Client: An aspartate near the target's N-terminus makes hydrogen bonds with both the framework and CDR3 of my nanobody. The target is an antitoxin Xre/MbcA/ParS-like toxin-binding domain-containing protein from Pseudomonadota.

Target sequence: MQKMNLEDRIALTRAVVGLLDSWGVGAAGQIALLALPAGTRPGAVRQFRQNTAFPESEQVMERIEHLIGIADALRTSYPRNAHMGNIWMNRTNHRFDDRTPLAAMLEDGLGGIIAVRTHLDCAYDWYISGSDGASR

Starting nanobody: QVQLQESGGGLVQPGGSLRLSCAASGSISGAFFVGWYRQDPGKGRELVALIIRPFLISYAGSVKGRFTISRDNAKNTVYLEMSSLKPEDTAVYYCNAQIRKPSGSYESFWGQGTQVTVSS

Predicted complex (target, then binder):
Amino acid sequence: MQKMNLEDRIALTRAVVGLLDSWGVGAAGQIALLALPAGTRPGAVRQFRQNTAFPESEQVMERIEHLIGIADALRTSYPRNAHMGNIWMNRTNHRFDDRTPLAAMLEDGLGGIIAVRTHLDCAYDWYISGSDGASR
Amino acid sequence: QVQLQESGGGLVQPGGSLRLSCAASGSISGAFFVGWYRQDPGKGRELVALIIRPFLISYAGSVKGRFTISRDNAKNTVYLEMSSLKPEDTAVYYCNAQIRKPSGSYESFWGQGTQVTVSS
Repeated sequence: MQKMNLEDRIALTRAVVGLLDSWGVGAAGQIALLALPAGTRPGAVRQFRQNTAFPESEQVMERIEHLIGIADALRTSYPRNAHMGNIWMNRTNHRFDDRTPLAAMLEDGLGGIIAVRTHLDCAYDWYISGSDGASR
Repeated sequence: QVQLQESGGGLVQPGGSLRLSCAASGSISGAFFVGWYRQDPGKGRELVALIIRPFLISYAGSVKGRFTISRDNAKNTVYLEMSSLKPEDTAVYYCNAQIRKPSGSYESFWGQGTQVTVSS
């Protein structure tokens, strides 16, 4: 069984930080969304952006996979407007108790991240499979 | 199994350009990583450029701004557009795809490599 080598981990880390930067997530929010170890300081995010890998953790990898899934769903839903992910993440949404999707993720942890991803996947399926105007 | 085949290498003068192609025999659209690595004789392979599923891209600092990785899922092919080539870019370039298994481990597929030589 192969583990991800350090160079690939650094590349993944930089890409994930860049994604969260694009959603407007500050250092403390990134630490929380990624479930980085207790004691991780905001200054570590600058190092992650440069050339330092996240700690090896199945919990962090689970968070990364869901966050990438959210990014993919947003890109699929808004393929011609790269900024729609940021706008959508920061607009209040009835499905998240009139919080922004970002606030839901930060406040509800993994459950919030999964809820946002599930909403985007479900909304896309409805749009593709049956939407003609106002129907579902 | 996925089989990868690189092409497009060759001899080029400093400042020149090359386009590398990596054709896959099986689908790589589901691979977690698809990328290019390079290796000097007697050294380990180093990452050049990486696509992280499905669209996130990361470059080695030494090539950022000069190289562009892309893929065409319909042709099942990955590209590396290289410009402003320098003698230190001389290496064998390898295409790689890594598929994440449910266990959390990765299955890795490598091409045979294509030589890029930058020399005046």

Consultant: That is target Asp8, held by binder Tyr37 and Gln98, numbering each chain sequentially rather than by an antibody scheme. All structures and outcomes here are computed, so treat them as plausible guesses, not measurements.

Client: What about arginine 53 to valine, leucine 56 to valine and tyrosine 59 to glutamate, in CDR2?

Consultant: Predicted affinity decreases sharply, so the start remains our working design. There, Leu56 rests on target Ala15, while Arg53 and Tyr59 graze target Ile68 and Arg14. The mutant cannot be placed reliably, leaving the cause unclear.

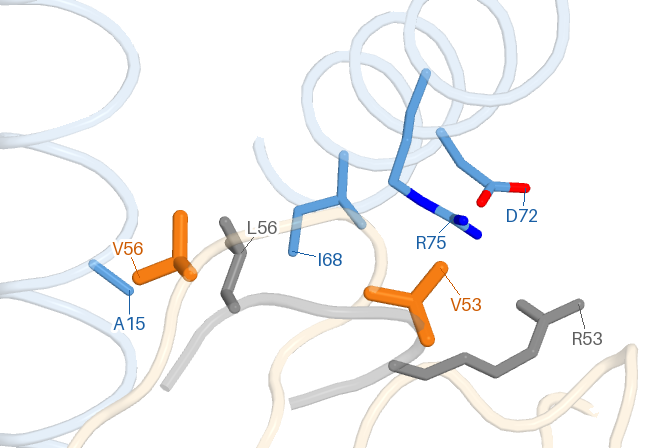
Arginine 53 and leucine 56 to valine near target Ala15 and Ile68, with old side chains gray, new ones orange and target residues blue. Each close-up shows one of several predicted models, with close polar atoms joined by dashes; the text follows the consensus of the predictions, so the two can differ.

Client: Phenylalanine 33 to leucine in CDR1, with tyrosine 106 to phenylalanine in CDR3?

Consultant: This mutant comes out ahead in the prediction and becomes the working design. Both positions still lie against target Met4. Position 33 trades target Leu12 for Asp8, and 106 loses a backbone hydrogen bond to target Gln2. These contacts don't explain the gain.

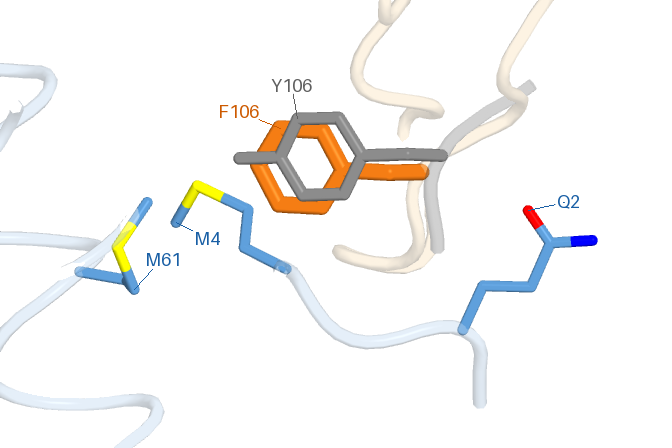
Tyrosine 106 to phenylalanine, near target Gln2 and Met4.

Client: Serine 58 to threonine, serine 103 to histidine and phenylalanine 106 to lysine?

Consultant: That is expected to hurt badly. Ser58 sits against target Ala11, Ser103 skims target Met1, and Phe106 covers target Met4. No dependable arrangement emerges afterward, though a charge may suit that greasy methionine poorly.

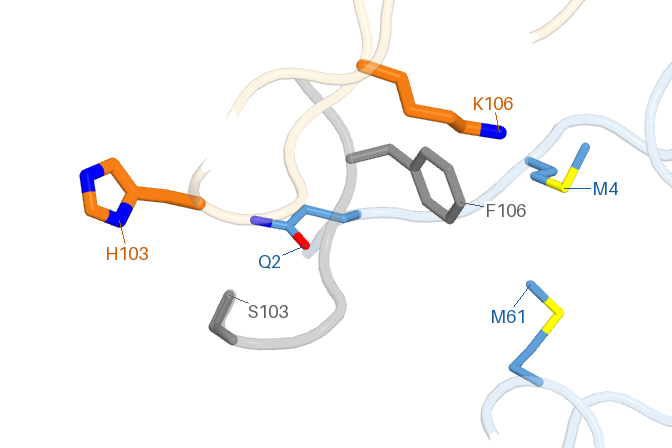
Phenylalanine 106 to lysine and serine 103 to histidine, near target Gln2 and Met4.

Client: Leucine 56 to phenylalanine with serine 58 to threonine?

Consultant: The modelled interaction gets much weaker. The original residues meet Ala15 and Ala11 on a target helix. Their replacements may fit it badly, but the mutant's placement is too uncertain to tell.

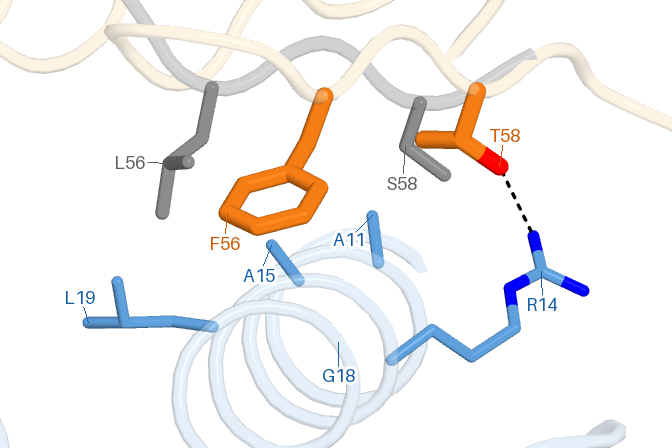
Leucine 56 to phenylalanine and serine 58 to threonine, near target Ala11 and Ala15.

Client: Serine 105 to proline alone?

Consultant: It is predicted to be deleterious, so serine stays. Serine brushes target Met1 and Gln2, whereas proline presses on Met1. Proline's rigid backbone may cost CDR3 more than that contact repays.

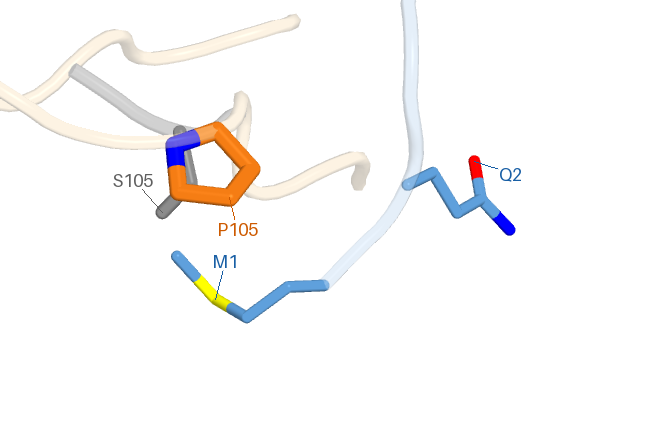
Serine 105 to proline, beside target Met1 and Gln2.

Client: Phenylalanine 55 to leucine and serine 58 to asparagine?

Consultant: The pair comes out far behind in the prediction. Phe55 lies across target Ala71 and Arg75, and Ser58 against target Ala11. Losing the flat ring may matter, but there is no trustworthy mutant complex to inspect.

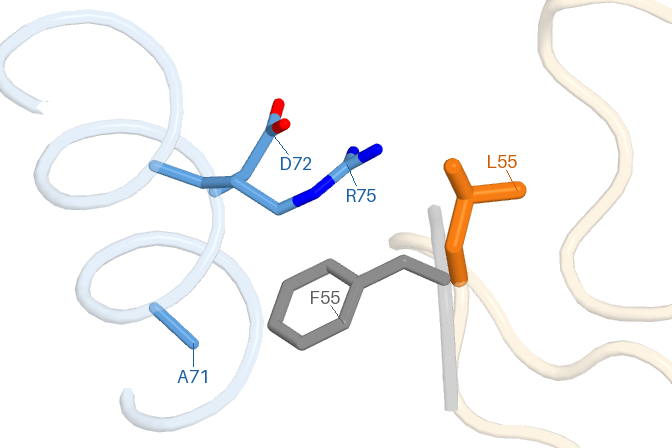
Phenylalanine 55 to leucine, near target Ala71 and Arg75.

Client: Serine 105 to leucine and glutamate 107 to threonine?

Consultant: Predicted affinity increases, and both swaps join the working design. Leu105 spreads over target Met1, Gln2 and Lys3, a stretch serine hardly reaches. Position 107 merely shifts a faint contact from target Gln2 to Met1. The added packing is a plausible cause, though neither swap is isolated.

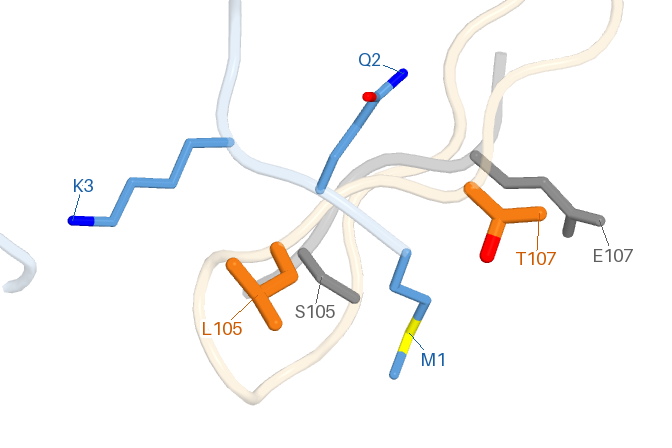
Serine 105 to leucine and glutamate 107 to threonine, along target Met1, Gln2 and Lys3.

Client: Phenylalanine 32 to serine, arginine 53 to glycine and leucine 105 to phenylalanine?

Consultant: The modelled interaction gets weaker. Phe32 nestles among target Met4, Leu12 and Met61, and serine abandons that hydrophobic patch. Gly53 drops a light touch on target Ile68, while Phe105 keeps leucine's partners. I suspect the uncovered patch.

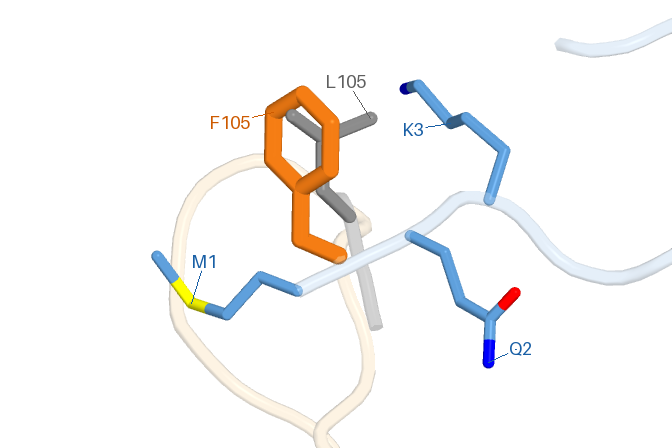
Leucine 105 to phenylalanine, along target Met1, Gln2 and Lys3.

Client: Just phenylalanine 106 to glutamine?

Consultant: Predicted affinity decreases steeply. The backbone hydrogen bond to target Gln2, present again in the working design, survives. However, packing against target Met4 disappears, and binder Leu105 loses its hold on target Gln2 and Lys3. The ring apparently both covers Met4 and steadies its neighbor.

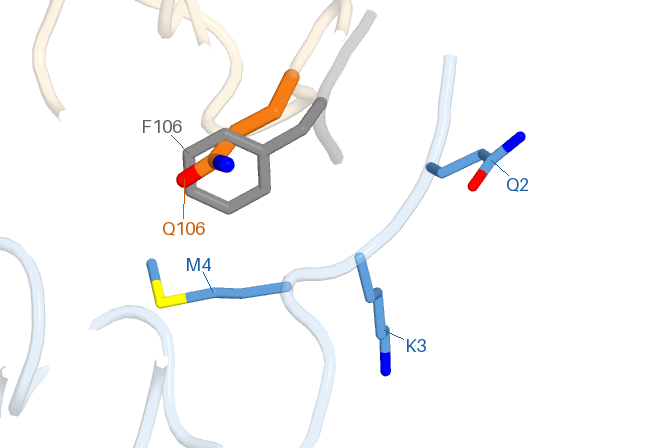
Phenylalanine 106 to glutamine, beside target Gln2, Lys3 and Met4.

Client: Phenylalanine 32 to leucine, isoleucine 99 to arginine and leucine 105 to tyrosine?

Consultant: These are predicted to be strongly deleterious. Leu32 leaves the hydrophobic patch and only grazes target Glu65 and Ile68, Tyr105 retains just target Met1, and position 99 has no lasting contact either way. Binder Leu56 also loses target Ile68. The lost packing seems to outweigh a new hydrogen bond from binder Ser58 to target Arg14.

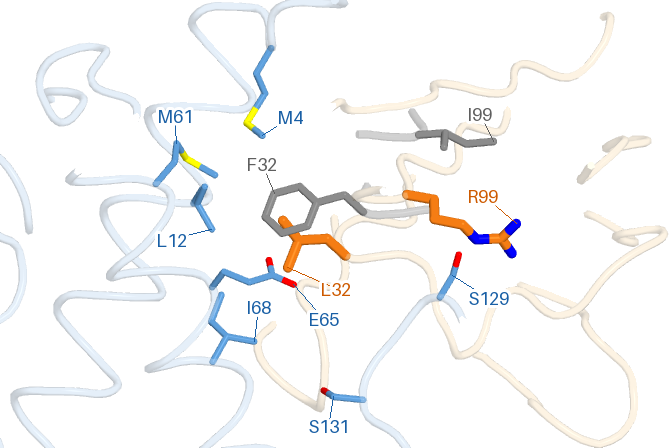
Phenylalanine 32 to leucine and isoleucine 99 to arginine, with target Met4, Leu12 and Met61.

Client: Leucine 56 to alanine, leucine 105 to serine and phenylalanine 106 to serine?

Consultant: This mutant falls far behind in the prediction. Its position on the target is unresolved, plausibly because it trims hydrophobic side chains facing both the target's Ala15 and Ile68 and its N-terminal tail.

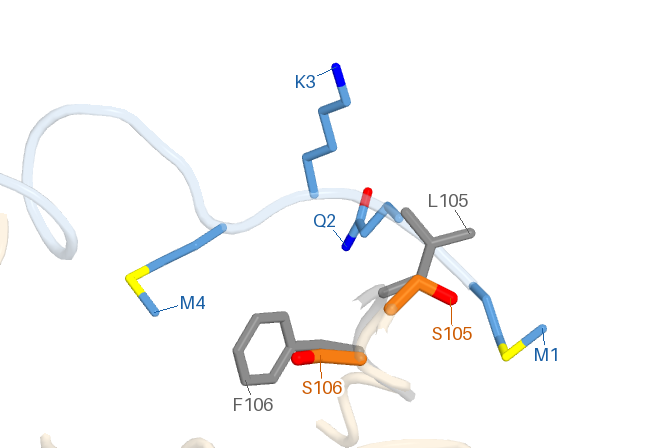
Leucine 105 and phenylalanine 106 to serine, overlaid on the earlier design's pose beside target Met1 through Met4.

Client: Phenylalanine 32 to tryptophan with arginine 53 to valine?

Consultant: They are expected to hurt. Trp32 keeps target Leu12 and Met61 and reaches Ile64 and Glu65, but gives up Met4. Val53, like arginine, skims target Ile68. The larger ring may fit the patch less well, although valine could share the blame.

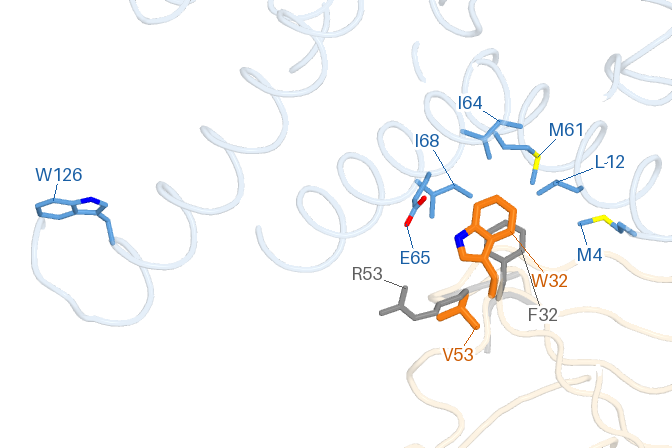
Phenylalanine 32 to tryptophan and arginine 53 to valine, near target Met4, Leu12, Met61 and Ile68.

Client: Isoleucine 57 to threonine, serine 58 to tyrosine and serine 108 to lysine?

Consultant: The modelled interaction gets stronger, and the working design takes all three. Tyr58 keeps target Ala11 and adds packing and a hydrogen bond with Arg14. Where Ser108 only brushes target Gln2, Lys108 lies against it and hydrogen-bonds to it and to the Lys3 backbone. Thr57 gains a faint touch on target Ala15. Longer reach at 58 and 108 probably contributes, in unknown shares.

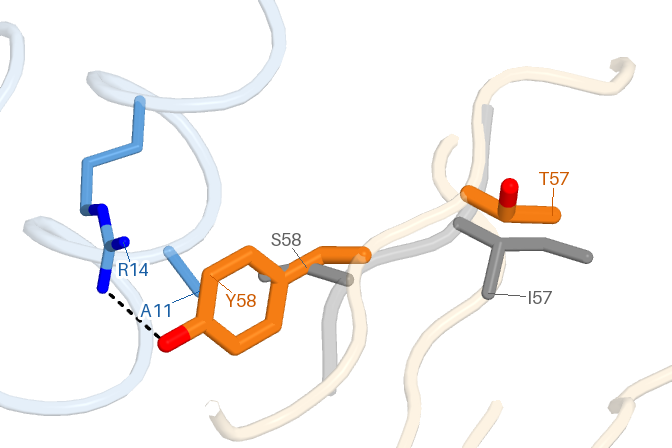
Serine 58 to tyrosine and isoleucine 57 to threonine, near target Ala11 and Arg14.

Client: Phenylalanine 106 to arginine?

Consultant: Predicted affinity decreases greatly. Phenylalanine covers target Met4 and pairs backbones with Gln2, whereas arginine yields no convincing complex. A charged group is probably a poor substitute for the ring.

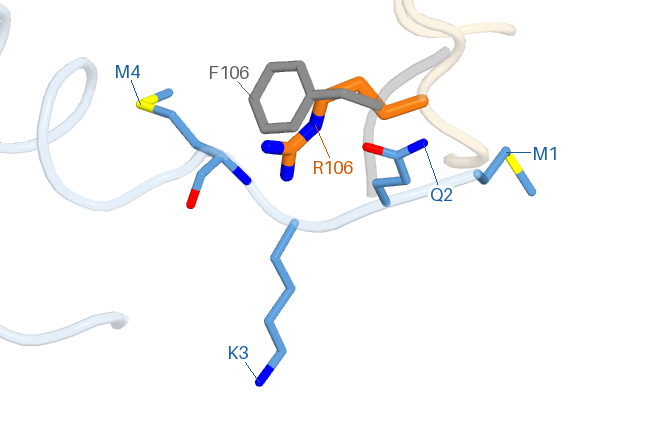
Phenylalanine 106 to arginine, overlaid on the earlier design's pose near target Gln2 and Met4.

Client: Phenylalanine 55 to leucine and phenylalanine 106 to glycine?

Consultant: Together they are expected to hurt severely. One ring leaves target Ala71, Asp72 and Arg75, the other leaves target Met4, and the new contacts are uncertain. Glycine may also loosen CDR3.

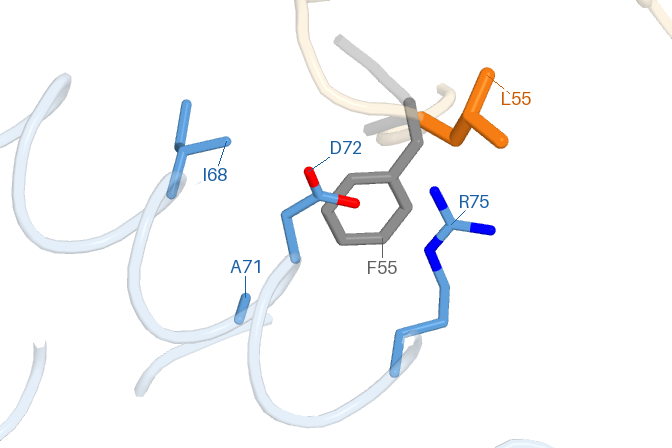
Phenylalanine 55 to leucine, overlaid on the earlier design's pose near target Ala71, Asp72 and Arg75.

Client: Phenylalanine 55 to tyrosine and phenylalanine 106 to glutamate?

Consultant: The modelled interaction gets far weaker, with no reliable placement. Tyrosine preserves a ring for target Arg75, so I suspect the charge introduced beside target Met4, but tyrosine is never tested alone.

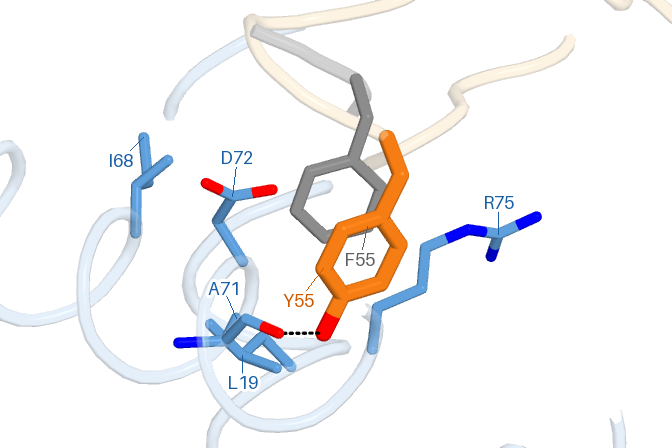
Phenylalanine 55 to tyrosine, near target Ala71, Asp72 and Arg75.

Client: Proline 54 to glutamine?

Consultant: This swap is predicted to be beneficial and enters the working design. Either residue rests on target Asp72, but binder Arg53 now settles against target Ile68 and forms a salt bridge with Asp72. Removing proline may let CDR2 adjust. That apparently outweighs Arg53 approaching the target's similarly charged Arg117, and binder Phe55 losing target Ala71.

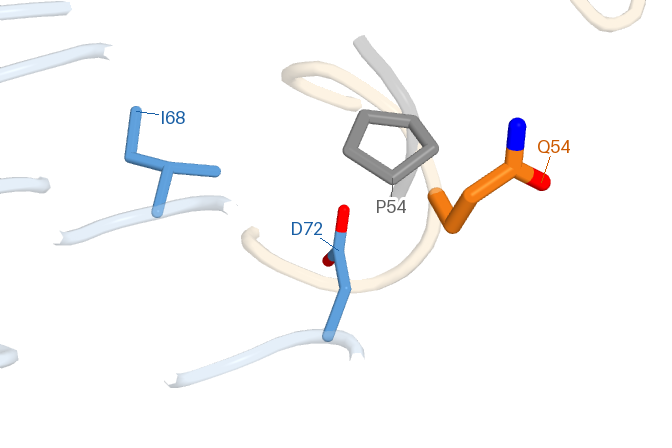
Proline 54 to glutamine, near target Ile68 and Asp72.

Client: Leucine 50 to tryptophan?

Consultant: It is predicted to be neutral, so leucine stays. Leucine scarcely reaches target Ala11, while tryptophan contacts Met4, Asp8, Ala11 and Leu12. Binder Phe32, Arg53 and Gln54 gain interactions with target Ile68, Glu65 and Asp72, respectively. However, binder Phe32 and Leu33 lose target Met4, and binder Leu47 loses its backbone hydrogen bond to target Glu7. Gains and losses seem to cancel.

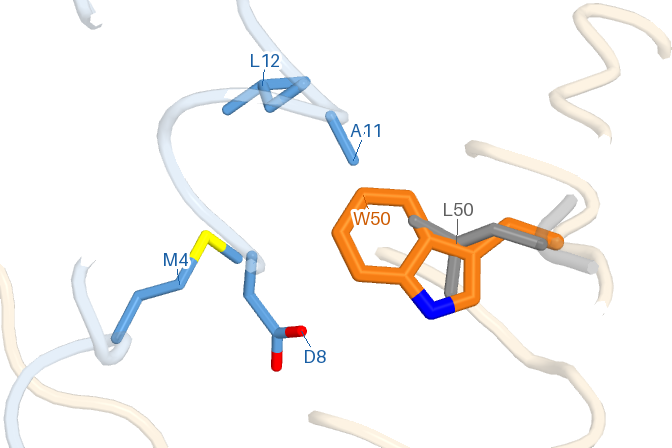
Leucine 50 to tryptophan, near target Met4, Asp8, Ala11 and Leu12.

Client: Which design is best overall?

Consultant: The one carrying Leu33, Gln54, Thr57, Tyr58, Leu105, Phe106, Thr107 and Lys108. It comes out far ahead of the start in the prediction, with a confidently modelled interface.

Final nanobody: QVQLQESGGGLVQPGGSLRLSCAASGSISGAFLVGWYRQDPGKGRELVALIIRQFLTYYAGSVKGRFTISRDNAKNTVYLEMSSLKPEDTAVYYCNAQIRKPSGLFTKFWGQGTQVTVSS

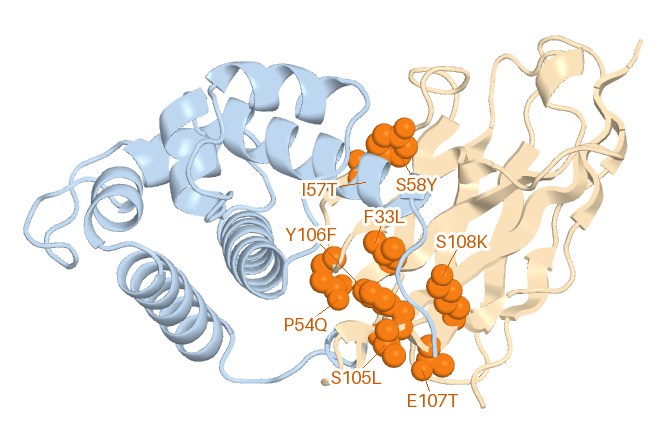
The final complex, with the target pale blue, the binder pale orange and side chains differing from the start as orange spheres.

Client: So what does this target want from a binder?

Consultant: The predictions favor hydrophobic cover for target Met4, Leu12 and Met61, supplied by binder Phe32 and Phe106, with the clearest evidence for the ring at 106. Along the target's tail, they favor leucine at 105 and a long hydrogen-bond donor at 108, though both arrive with other swaps.

In CDR2, they favor Tyr58 against target Arg14, Leu56 on target Ala15, a ring at 55 on target Arg75, and Gln54 beside an Arg53 that reaches target Asp72. Binder Tyr37 and Gln98 hold target Asp8, and binder Arg100 pairs with target Glu58 and Glu65, though no swap tests them.

They argue against charged, small or nonaromatic polar residues at 106, proline at 105 and, less certainly, resizing 32 or 56. Extra bulk at 50 brings no predicted gain.